Engineer: The target is a BURP domain-containing protein from Pentapetalae: MEMMMADALEECEWAPNAGKTKRCVGSIEDMIHFATSLLGRNITARSTESTAGSSHEVMLGTVKGINSRRVTKSVSCHQMLFPFLLYYCHSVPKVRVYEVDLLDPKTKVKINHGVAICHRDTSAWSATHWAFLALGSQPGLIEVCHWIFENDLTWTIAD

The starting nanobody, numbered sequentially, is: EVQLVESGGGLVQPGGSLRLSCAASGYFFRSFDMGWYRQAPGKGREFVAAITEFGSTVYADSVKGRFTISRDNSKNTVYLQMNSLRAEDTAVYYCAAWYPWRPEYEYWGQGTQVTVSS

Predicted structure:
């Protein structure tokens, strides 16, 4: 526990990447202030919702691009392991955000709602990052996408 | 800071098996993409396998069908089961980790030696 708290506080002290802004926030009010300072006041929060553990097999259903699939700026907030409410929030420029229906492979019924973020600009990523080796590409040549965890929040300008 | 500690390396005969472990620390331990790389003497670091936070796996062609990567999120530990080992698998094996939101930074363990010889 003490080691995890020290790790969380150390993460709050990391310098942000060029062109990004970050803040650790201890309240929803501070989170909203940070998000609105970067995106304006007309914002929407999204998170992945799960009713079944991460070990269950799922099928992808409808995929909807937020903001008409335009490249946008978002603020992502990650819940930290800490005795008090603590989020690590950071700006994420040049992303596309998608909402995805997650289906039971057997019944085809929607069982979860997923949120994915695709990074348009990967030019600063490590060349040895596994995604480039798996996809046969290089930083800056492809988008790389990942899911938003159920305990995390992604803020975007409202549609 | 993320710390990675590998274990399970050793000396093994061709055709044998080893299981490597990598224990990861960090406040977002379930968020890591994890991977294994290896480096033989006089060569560059080579990708072996990766596993995402949701359990999707990717393998280098040279190890497909022989190696299996897995993770135990309750222990924040990644495993590499290596079967049907060959002499060319001899290398120092490194565990690597990435946060989804900071993929320009990669974290490495100190490595564990695997030696396959008759």

How does it sit?

Analyst: Its CDR1 lies against target Met80, its CDR2 against Trp130 and Phe149, and its CDR3 reaches Glu11, His90 and Trp125. Every structure and outcome here is computed, not measured.

Engineer: Binder Glu53 touches target Phe149, and binder Val58 touches Ala134. What would you expect from p.Glu53Tyr/p.Val58Trp?

Analyst: Expect roughly unchanged binding, so the baseline stays. Tyr53 hydrogen-bonds to target Trp147's backbone and Trp58 adds target Trp130 and Leu135, without evident benefit.

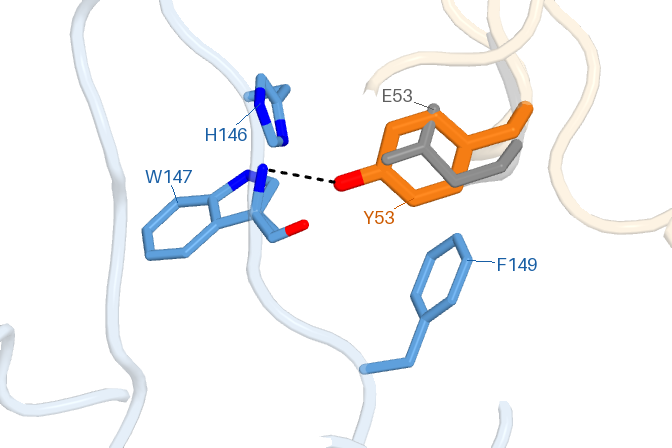
Mutation p.Glu53Tyr near target Trp147 and Phe149, with the old side chain gray, the new orange and the target blue. In every panel, a dashed line is a polar contact in that particular model; only those that persist from model to model count as bonds in the text.

Engineer: Binder Thr52 meets target Trp130, and binder Phe54 meets Trp147 and Phe149. Would p.Thr52Val/p.Phe54Trp be a step backward?

Analyst: No, a predicted step forward, and the new baseline. Val52 offers target Trp130 a more hydrophobic surface, while Trp54 reaches target Thr48 and Leu102. Either could be responsible.

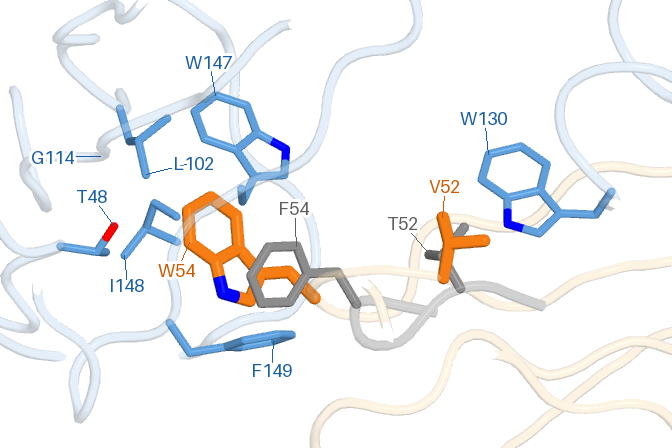
Mutations p.Thr52Val/p.Phe54Trp near target Trp130, Trp147 and Leu102.

Engineer: Binder Trp101 hydrogen-bonds to target Glu11 and rests against His78 and His90. Is p.Trp101Met worth synthesizing for tighter binding?

Analyst: No, it is predicted to bind worse. Methionine keeps both histidines and adds target His146 and Ile148, but the missing indole ring and its hydrogen bond probably matter more.

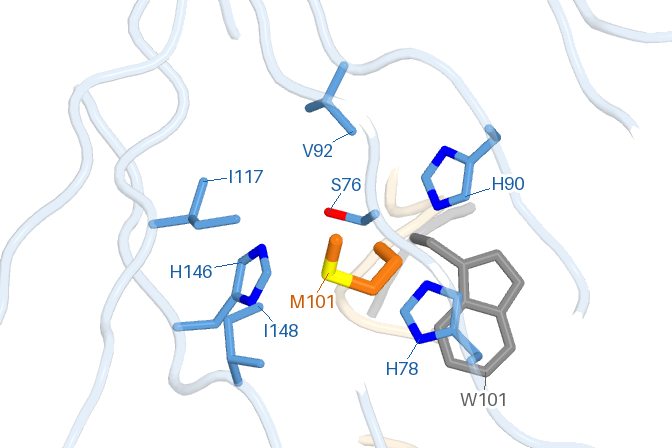
Mutation p.Trp101Met near target His78, His90 and His146.

Engineer: Binder Asp33 and Ala50 contact target Trp130, binder Trp54 contacts Trp147, and binder Tyr99 grazes Glu11. Is p.Asp33Trp/p.Ala50Met/p.Trp54Tyr/p.Tyr99Arg expected to increase affinity?

Analyst: No, a large decrease is expected. The binder cannot be placed reliably. Two bulkier residues might crowd target Trp130, and Asp33's hydrogen bond to it is forfeited, but the cause is uncertain.

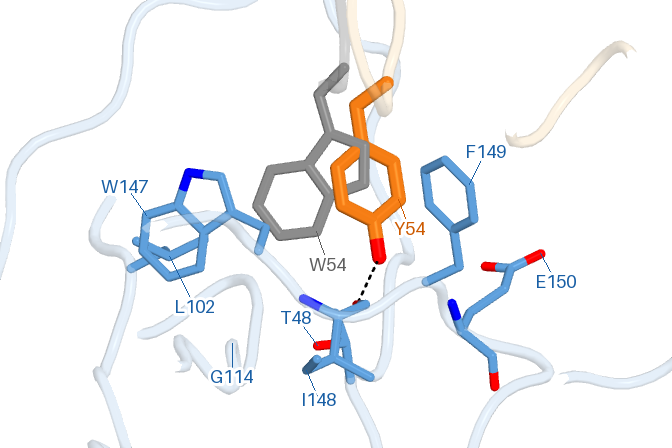
Mutation p.Trp54Tyr near target Leu102, Trp147 and Phe149.

Engineer: Binder Trp101 hydrogen-bonds to target Glu11, and binder Arg102 forms a salt bridge with it. Could p.Trp101Leu/p.Arg102Ser weaken the interaction?

Analyst: Yes, it is predicted to. Leu101 finds other neighbors and Ser102 hydrogen-bonds to target His90, but both links to Glu11 disappear, the likely cost.

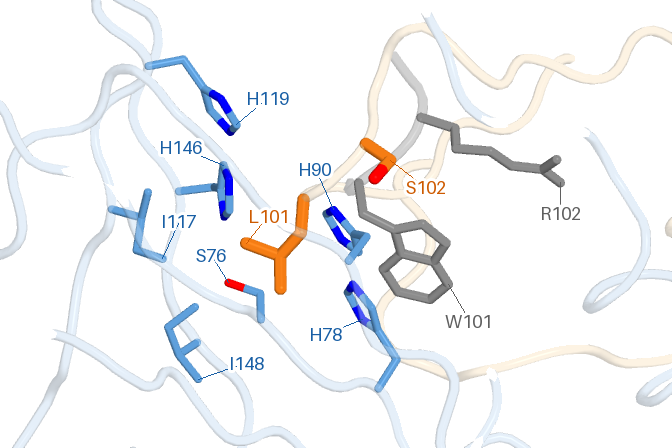
Mutations p.Trp101Leu/p.Arg102Ser near target His78 and His90.

Engineer: Binder Tyr27 lies against target Met4, Ala8 and Met80, and binder Tyr105 against Trp14. What about p.Tyr27Gly/p.Tyr105His?

Analyst: Expect similar binding, and no new baseline. His105 keeps target Trp14, while Gly27 has only a backbone hydrogen bond to target Asp7. The contacts don't explain why losing the ring is tolerated.

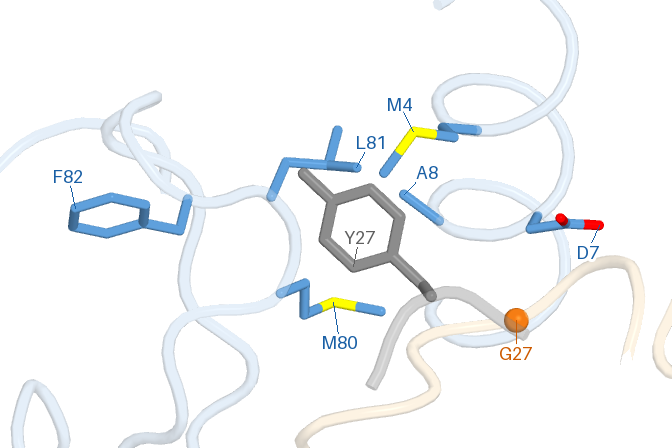
Mutation p.Tyr27Gly near target Met4, Asp7 and Met80.

Engineer: Binder Ser31 touches target Phe149, binder Glu53 touches Trp147, binder Val58 touches Trp130, and binder Glu106 hydrogen-bonds to Ser126 and Thr128. Would p.Ser31Leu/p.Glu53Asp/p.Val58Tyr/p.Glu106Asp set us back?

Analyst: No, predicted binding improves, making this the baseline. Those contacts persist, and Tyr58 adds target Ala134. Better hydrophobic coverage may help, though no single mutation can take the credit.

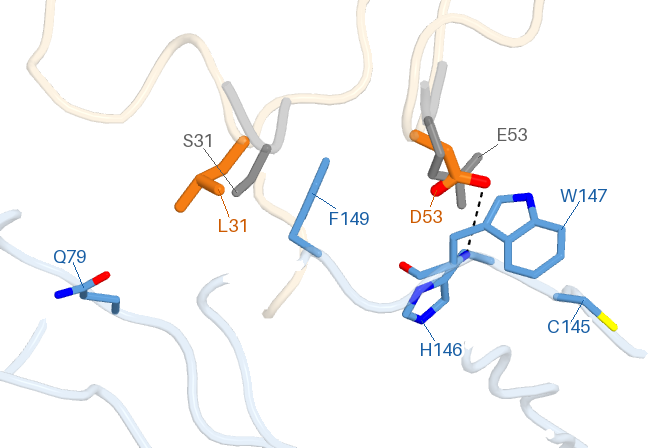
Mutations p.Ser31Leu/p.Glu53Asp near target Trp147 and Phe149.

Engineer: Binder Phe28 meets target Ala8 and Met80, binder Asp53 meets Trp147, binder Pro103 meets Trp125, and binder Asp106 bonds to Ser126 and Thr128. Is p.Phe28Tyr/p.Asp53Leu/p.Pro103Phe/p.Asp106Gln worth making?

Analyst: No, predicted binding is far worse. Gln106 keeps its bonds, but Tyr28 leaves target Ala8 and Leu53 loses a hydrogen bond to target Trp147's backbone. Phe103 reaches further, yet removing proline may loosen the loop.

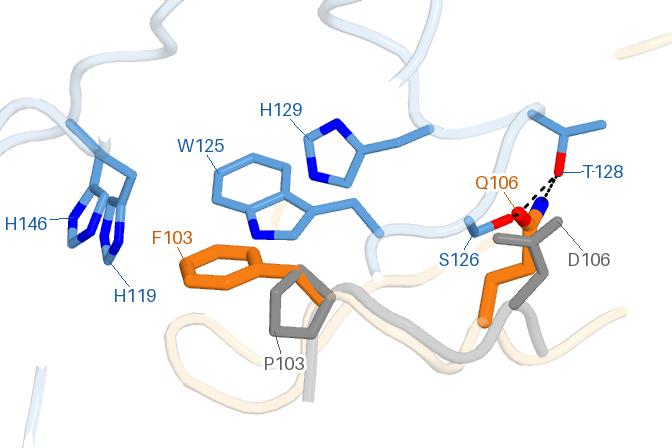
Mutations p.Pro103Phe/p.Asp106Gln near target Trp125, Ser126 and Thr128.

Engineer: Binder Leu31 and Trp54 touch target Phe149, while binder Arg102 and Glu104 form salt bridges with Glu11 and Lys20, respectively. Should p.Leu31Ser/p.Trp54Phe/p.Arg102Gln/p.Glu104Asp raise affinity?

Analyst: No, a decrease is expected. Target Phe149 stays covered, but both salt bridges vanish, plausibly because glutamine is uncharged and aspartate too short.

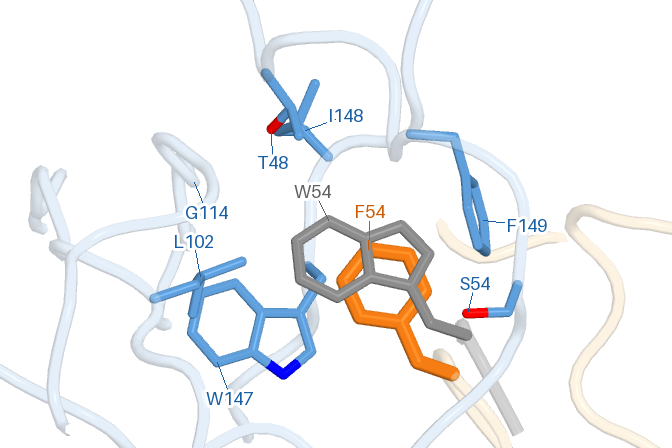
Mutation p.Trp54Phe near target Leu102, Trp147 and Phe149.

Engineer: Binder Trp54 contacts target Thr48, Leu102, Trp147 and Phe149. Could p.Trp54Gly weaken the interaction?

Analyst: Unlikely; it is predicted to strengthen it, and becomes the baseline. Gly54 only brushes target Phe149, while binder Tyr27 gains target Ala8, Pro83 and Leu86. Removing the ring may let CDR1 settle better.

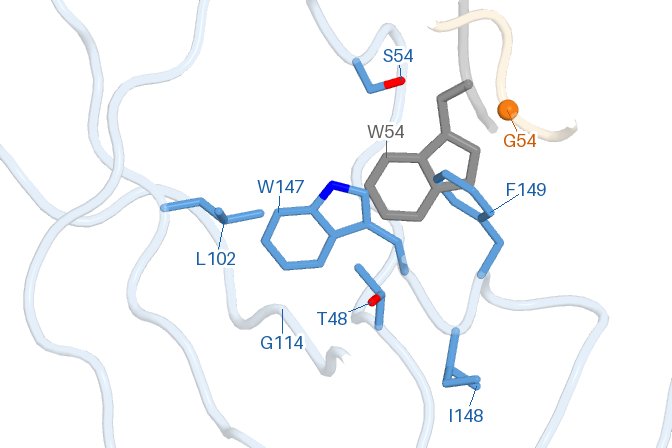
Mutation p.Trp54Gly near target Leu102, Trp147 and Phe149.

Engineer: Binder Tyr27 now nestles among target Met4, Met80, Pro83 and Leu86, and binder Glu104 bonds to Asn17 and Lys20. What would p.Tyr27Phe/p.Glu104Gln do?

Analyst: Expect much weaker binding. The binder shifts, Phe27 leaves that patch and Gln104 loses both bonds. Since glycine was tolerated at 27 on an earlier baseline, I suspect the lost charge.

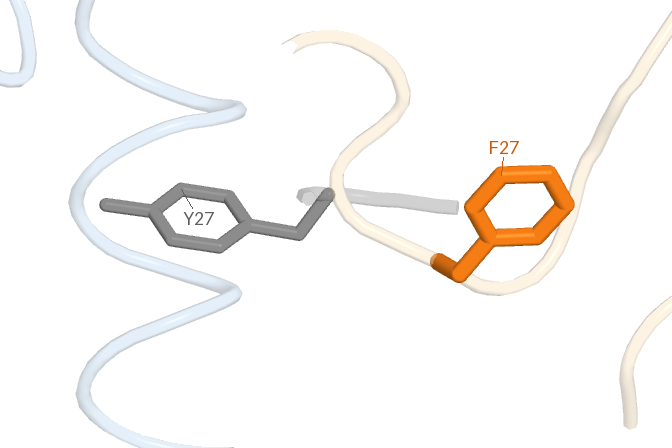
Mutation p.Tyr27Phe, with the old binder overlaid on the new pose and no target residue near enough to draw.

Engineer: Binder Trp98 rests against target His129 and Trp130, and binder Arg102 pairs with Glu11. Would p.Trp98Tyr/p.Arg102Leu be a step backward?

Analyst: Yes, predicted binding worsens greatly, and the binder moves. Tyr98 gives up target Trp130 for Thr128, and Leu102 trades the salt bridge for contact with target His90. Either loss could unseat it.

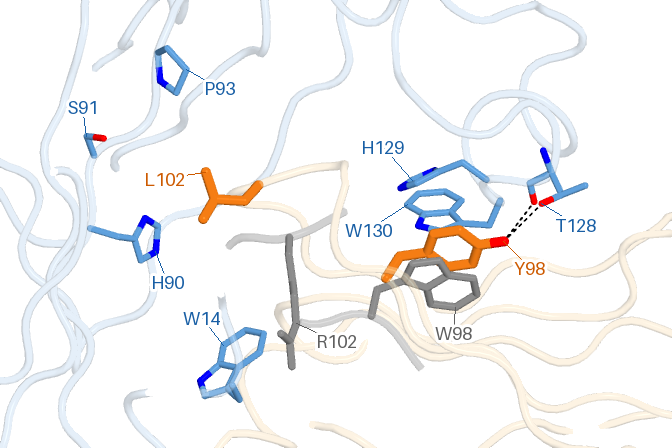
Mutations p.Trp98Tyr/p.Arg102Leu near target His90, Thr128 and Trp130.

Engineer: Binder Asp53 sits near target Asp152, binder Gly54 brushes Phe149, binder Tyr58 covers Trp130 and Ala134, and binder Asp106 bonds to Ser126 and Thr128. Does p.Asp53Phe/p.Gly54Phe/p.Tyr58Gly/p.Asp106His merit synthesis?

Analyst: No, it is predicted to bind far worse. Phe53 finds no stable partner, Gly58 largely uncovers target Trp130, and His106 loses the bond to target Ser126. Binder Tyr27 also leaves target Pro83 and Leu86, perhaps because 54 is bulky again.

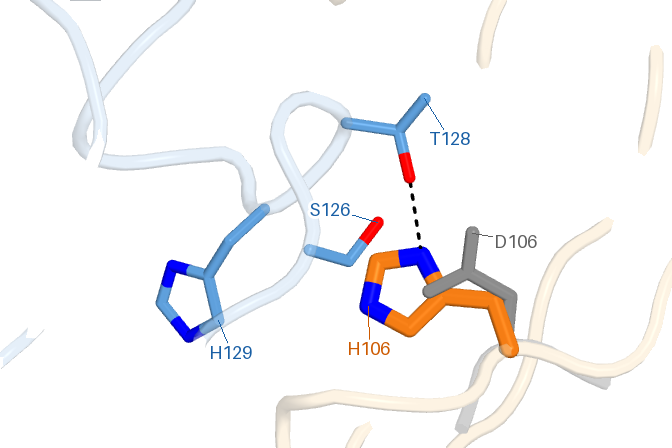
Mutation p.Asp106His near target Ser126, Thr128 and His129.

Engineer: Binder Phe28 lies among target Ala8, Met80, Leu86 and Tyr88, and binder Tyr58 covers Trp130 and Ala134. Is p.Phe28Trp/p.Tyr58Phe expected to increase affinity?

Analyst: No, little change is expected, so the baseline holds. Trp28 adds target Cys12 and Cys24, while Phe58 keeps Trp130 but loses Ala134. Both sites seem to accept another aromatic.

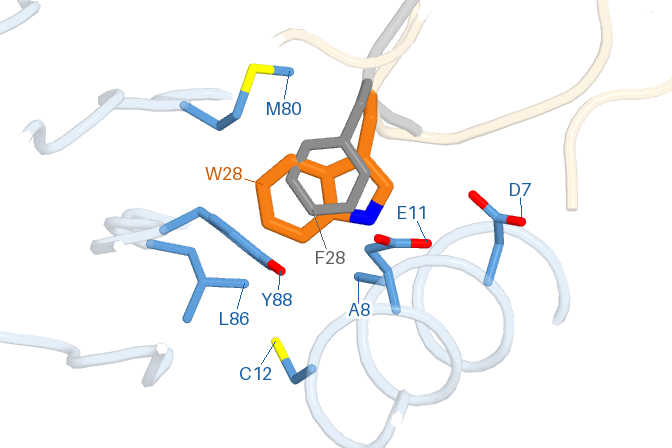
Mutation p.Phe28Trp near target Cys12, Met80 and Tyr88.

Engineer: Binder Gly26 grazes target Asp7, binder Tyr58 covers Trp130, binder Pro103 meets Trp125 and Ser126, and binder Glu104 bonds to Asn17 and Lys20. Could p.Gly26Asp/p.Tyr58Ile/p.Pro103Leu/p.Glu104Leu weaken binding?

Analyst: Yes, greatly, by prediction. Ile58 keeps target Trp130, but Asp26 brings a like charge near target Asp7, Leu103 loses a backbone bond to target Ser126, and Leu104 loses both its bonds. These costs may add up.

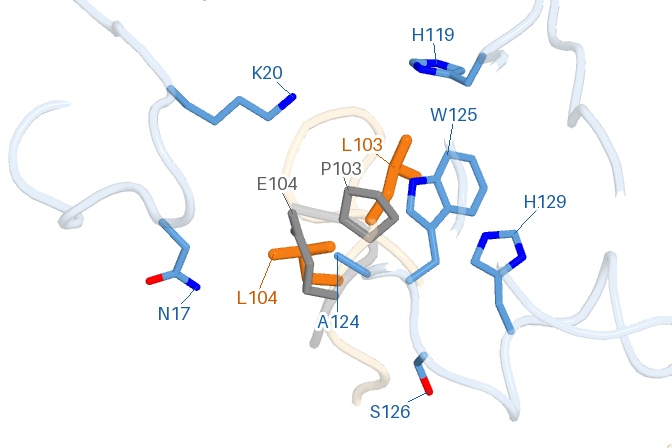
Mutations p.Pro103Leu/p.Glu104Leu near target Asn17, Lys20 and Trp125.

Engineer: Binder Phe28 contacts target Met80 and Leu86, and binder Trp101 hydrogen-bonds to Glu11 and Tyr88. What do you expect from p.Phe28Trp/p.Trp101Met?

Analyst: Expect much weaker binding. Trp28 keeps those neighbors, but Met101 makes neither hydrogen bond. Methionine is the likelier cause, having hurt on its own, whereas Trp28 appeared tolerated.

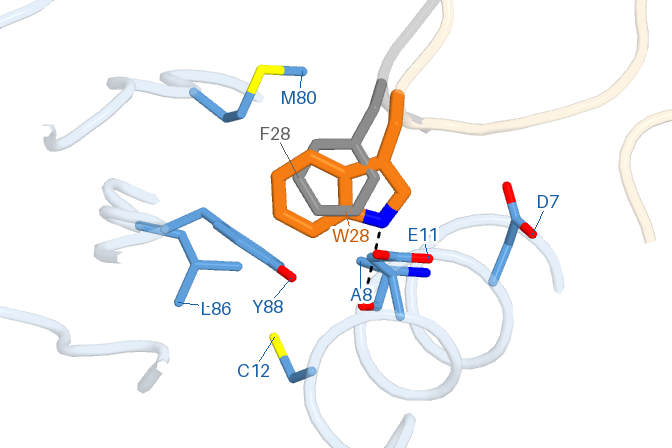
Mutation p.Phe28Trp near target Ala8, Met80 and Leu86.

Engineer: Binder Glu104 bonds to target Asn17 and Lys20, and binder Asp106 to Ser126 and Thr128. Would p.Glu104Ser/p.Asp106Asn be a step backward?

Analyst: Yes, a large predicted one. Asn106 keeps its hydrogen bonds while Ser104 loses both partners, which points to 104, although each mutation removes a charge.

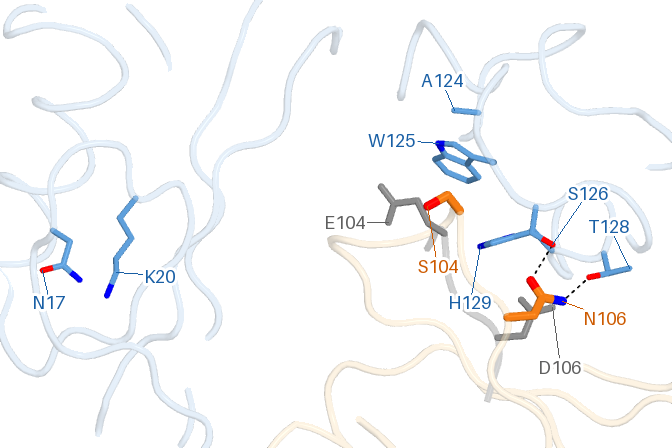
Mutations p.Glu104Ser/p.Asp106Asn near target Asn17, Lys20 and Ser126.

Engineer: Which design comes out best?

Analyst: The baseline carrying p.Ser31Leu/p.Thr52Val/p.Glu53Asp/p.Phe54Gly/p.Val58Tyr/p.Glu106Asp, which has a confidently modelled interface and is predicted to bind far better than the start: EVQLVESGGGLVQPGGSLRLSCAASGYFFRLFDMGWYRQAPGKGREFVAAIVDGGSTYYADSVKGRFTISRDNSKNTVYLQMNSLRAEDTAVYYCAAWYPWRPEYDYWGQGTQVTVSS

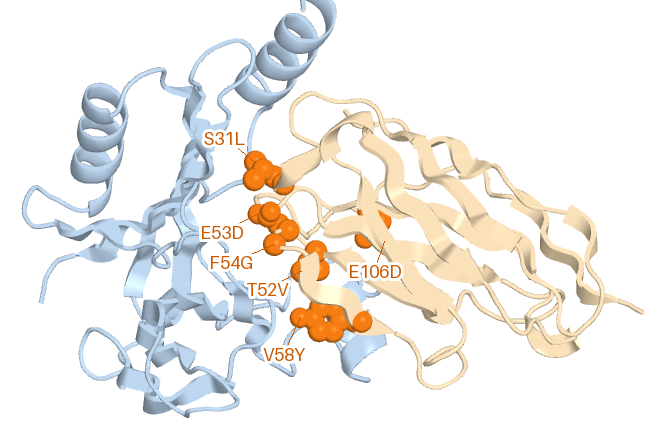
The final complex, with the target pale blue, the binder pale orange and side chains differing from the start as orange spheres.

Engineer: So what does this target want?

Analyst: The predictions favor binder Trp101, whose ring meets target His78 and His90 and hydrogen-bonds to Glu11 and Tyr88. They favor a positive binder Arg102 for target Glu11 and a long, negative binder Glu104 for Lys20, though neither was changed alone.

The best model also surrounds target Trp130 with binder Asp33, Ala50, Val52, Tyr58 and Trp98. It sets aromatic binder residues 27 and 28 against the hydrophobic patch at target Met80, and binder Pro103 and Asp106 along the target's Trp125 to Thr128 loop.

The predictions argue against bulk at binder position 54, where glycine beats tryptophan despite touching less, and against replacing Trp101 with an aliphatic residue or giving up either CDR3 salt bridge.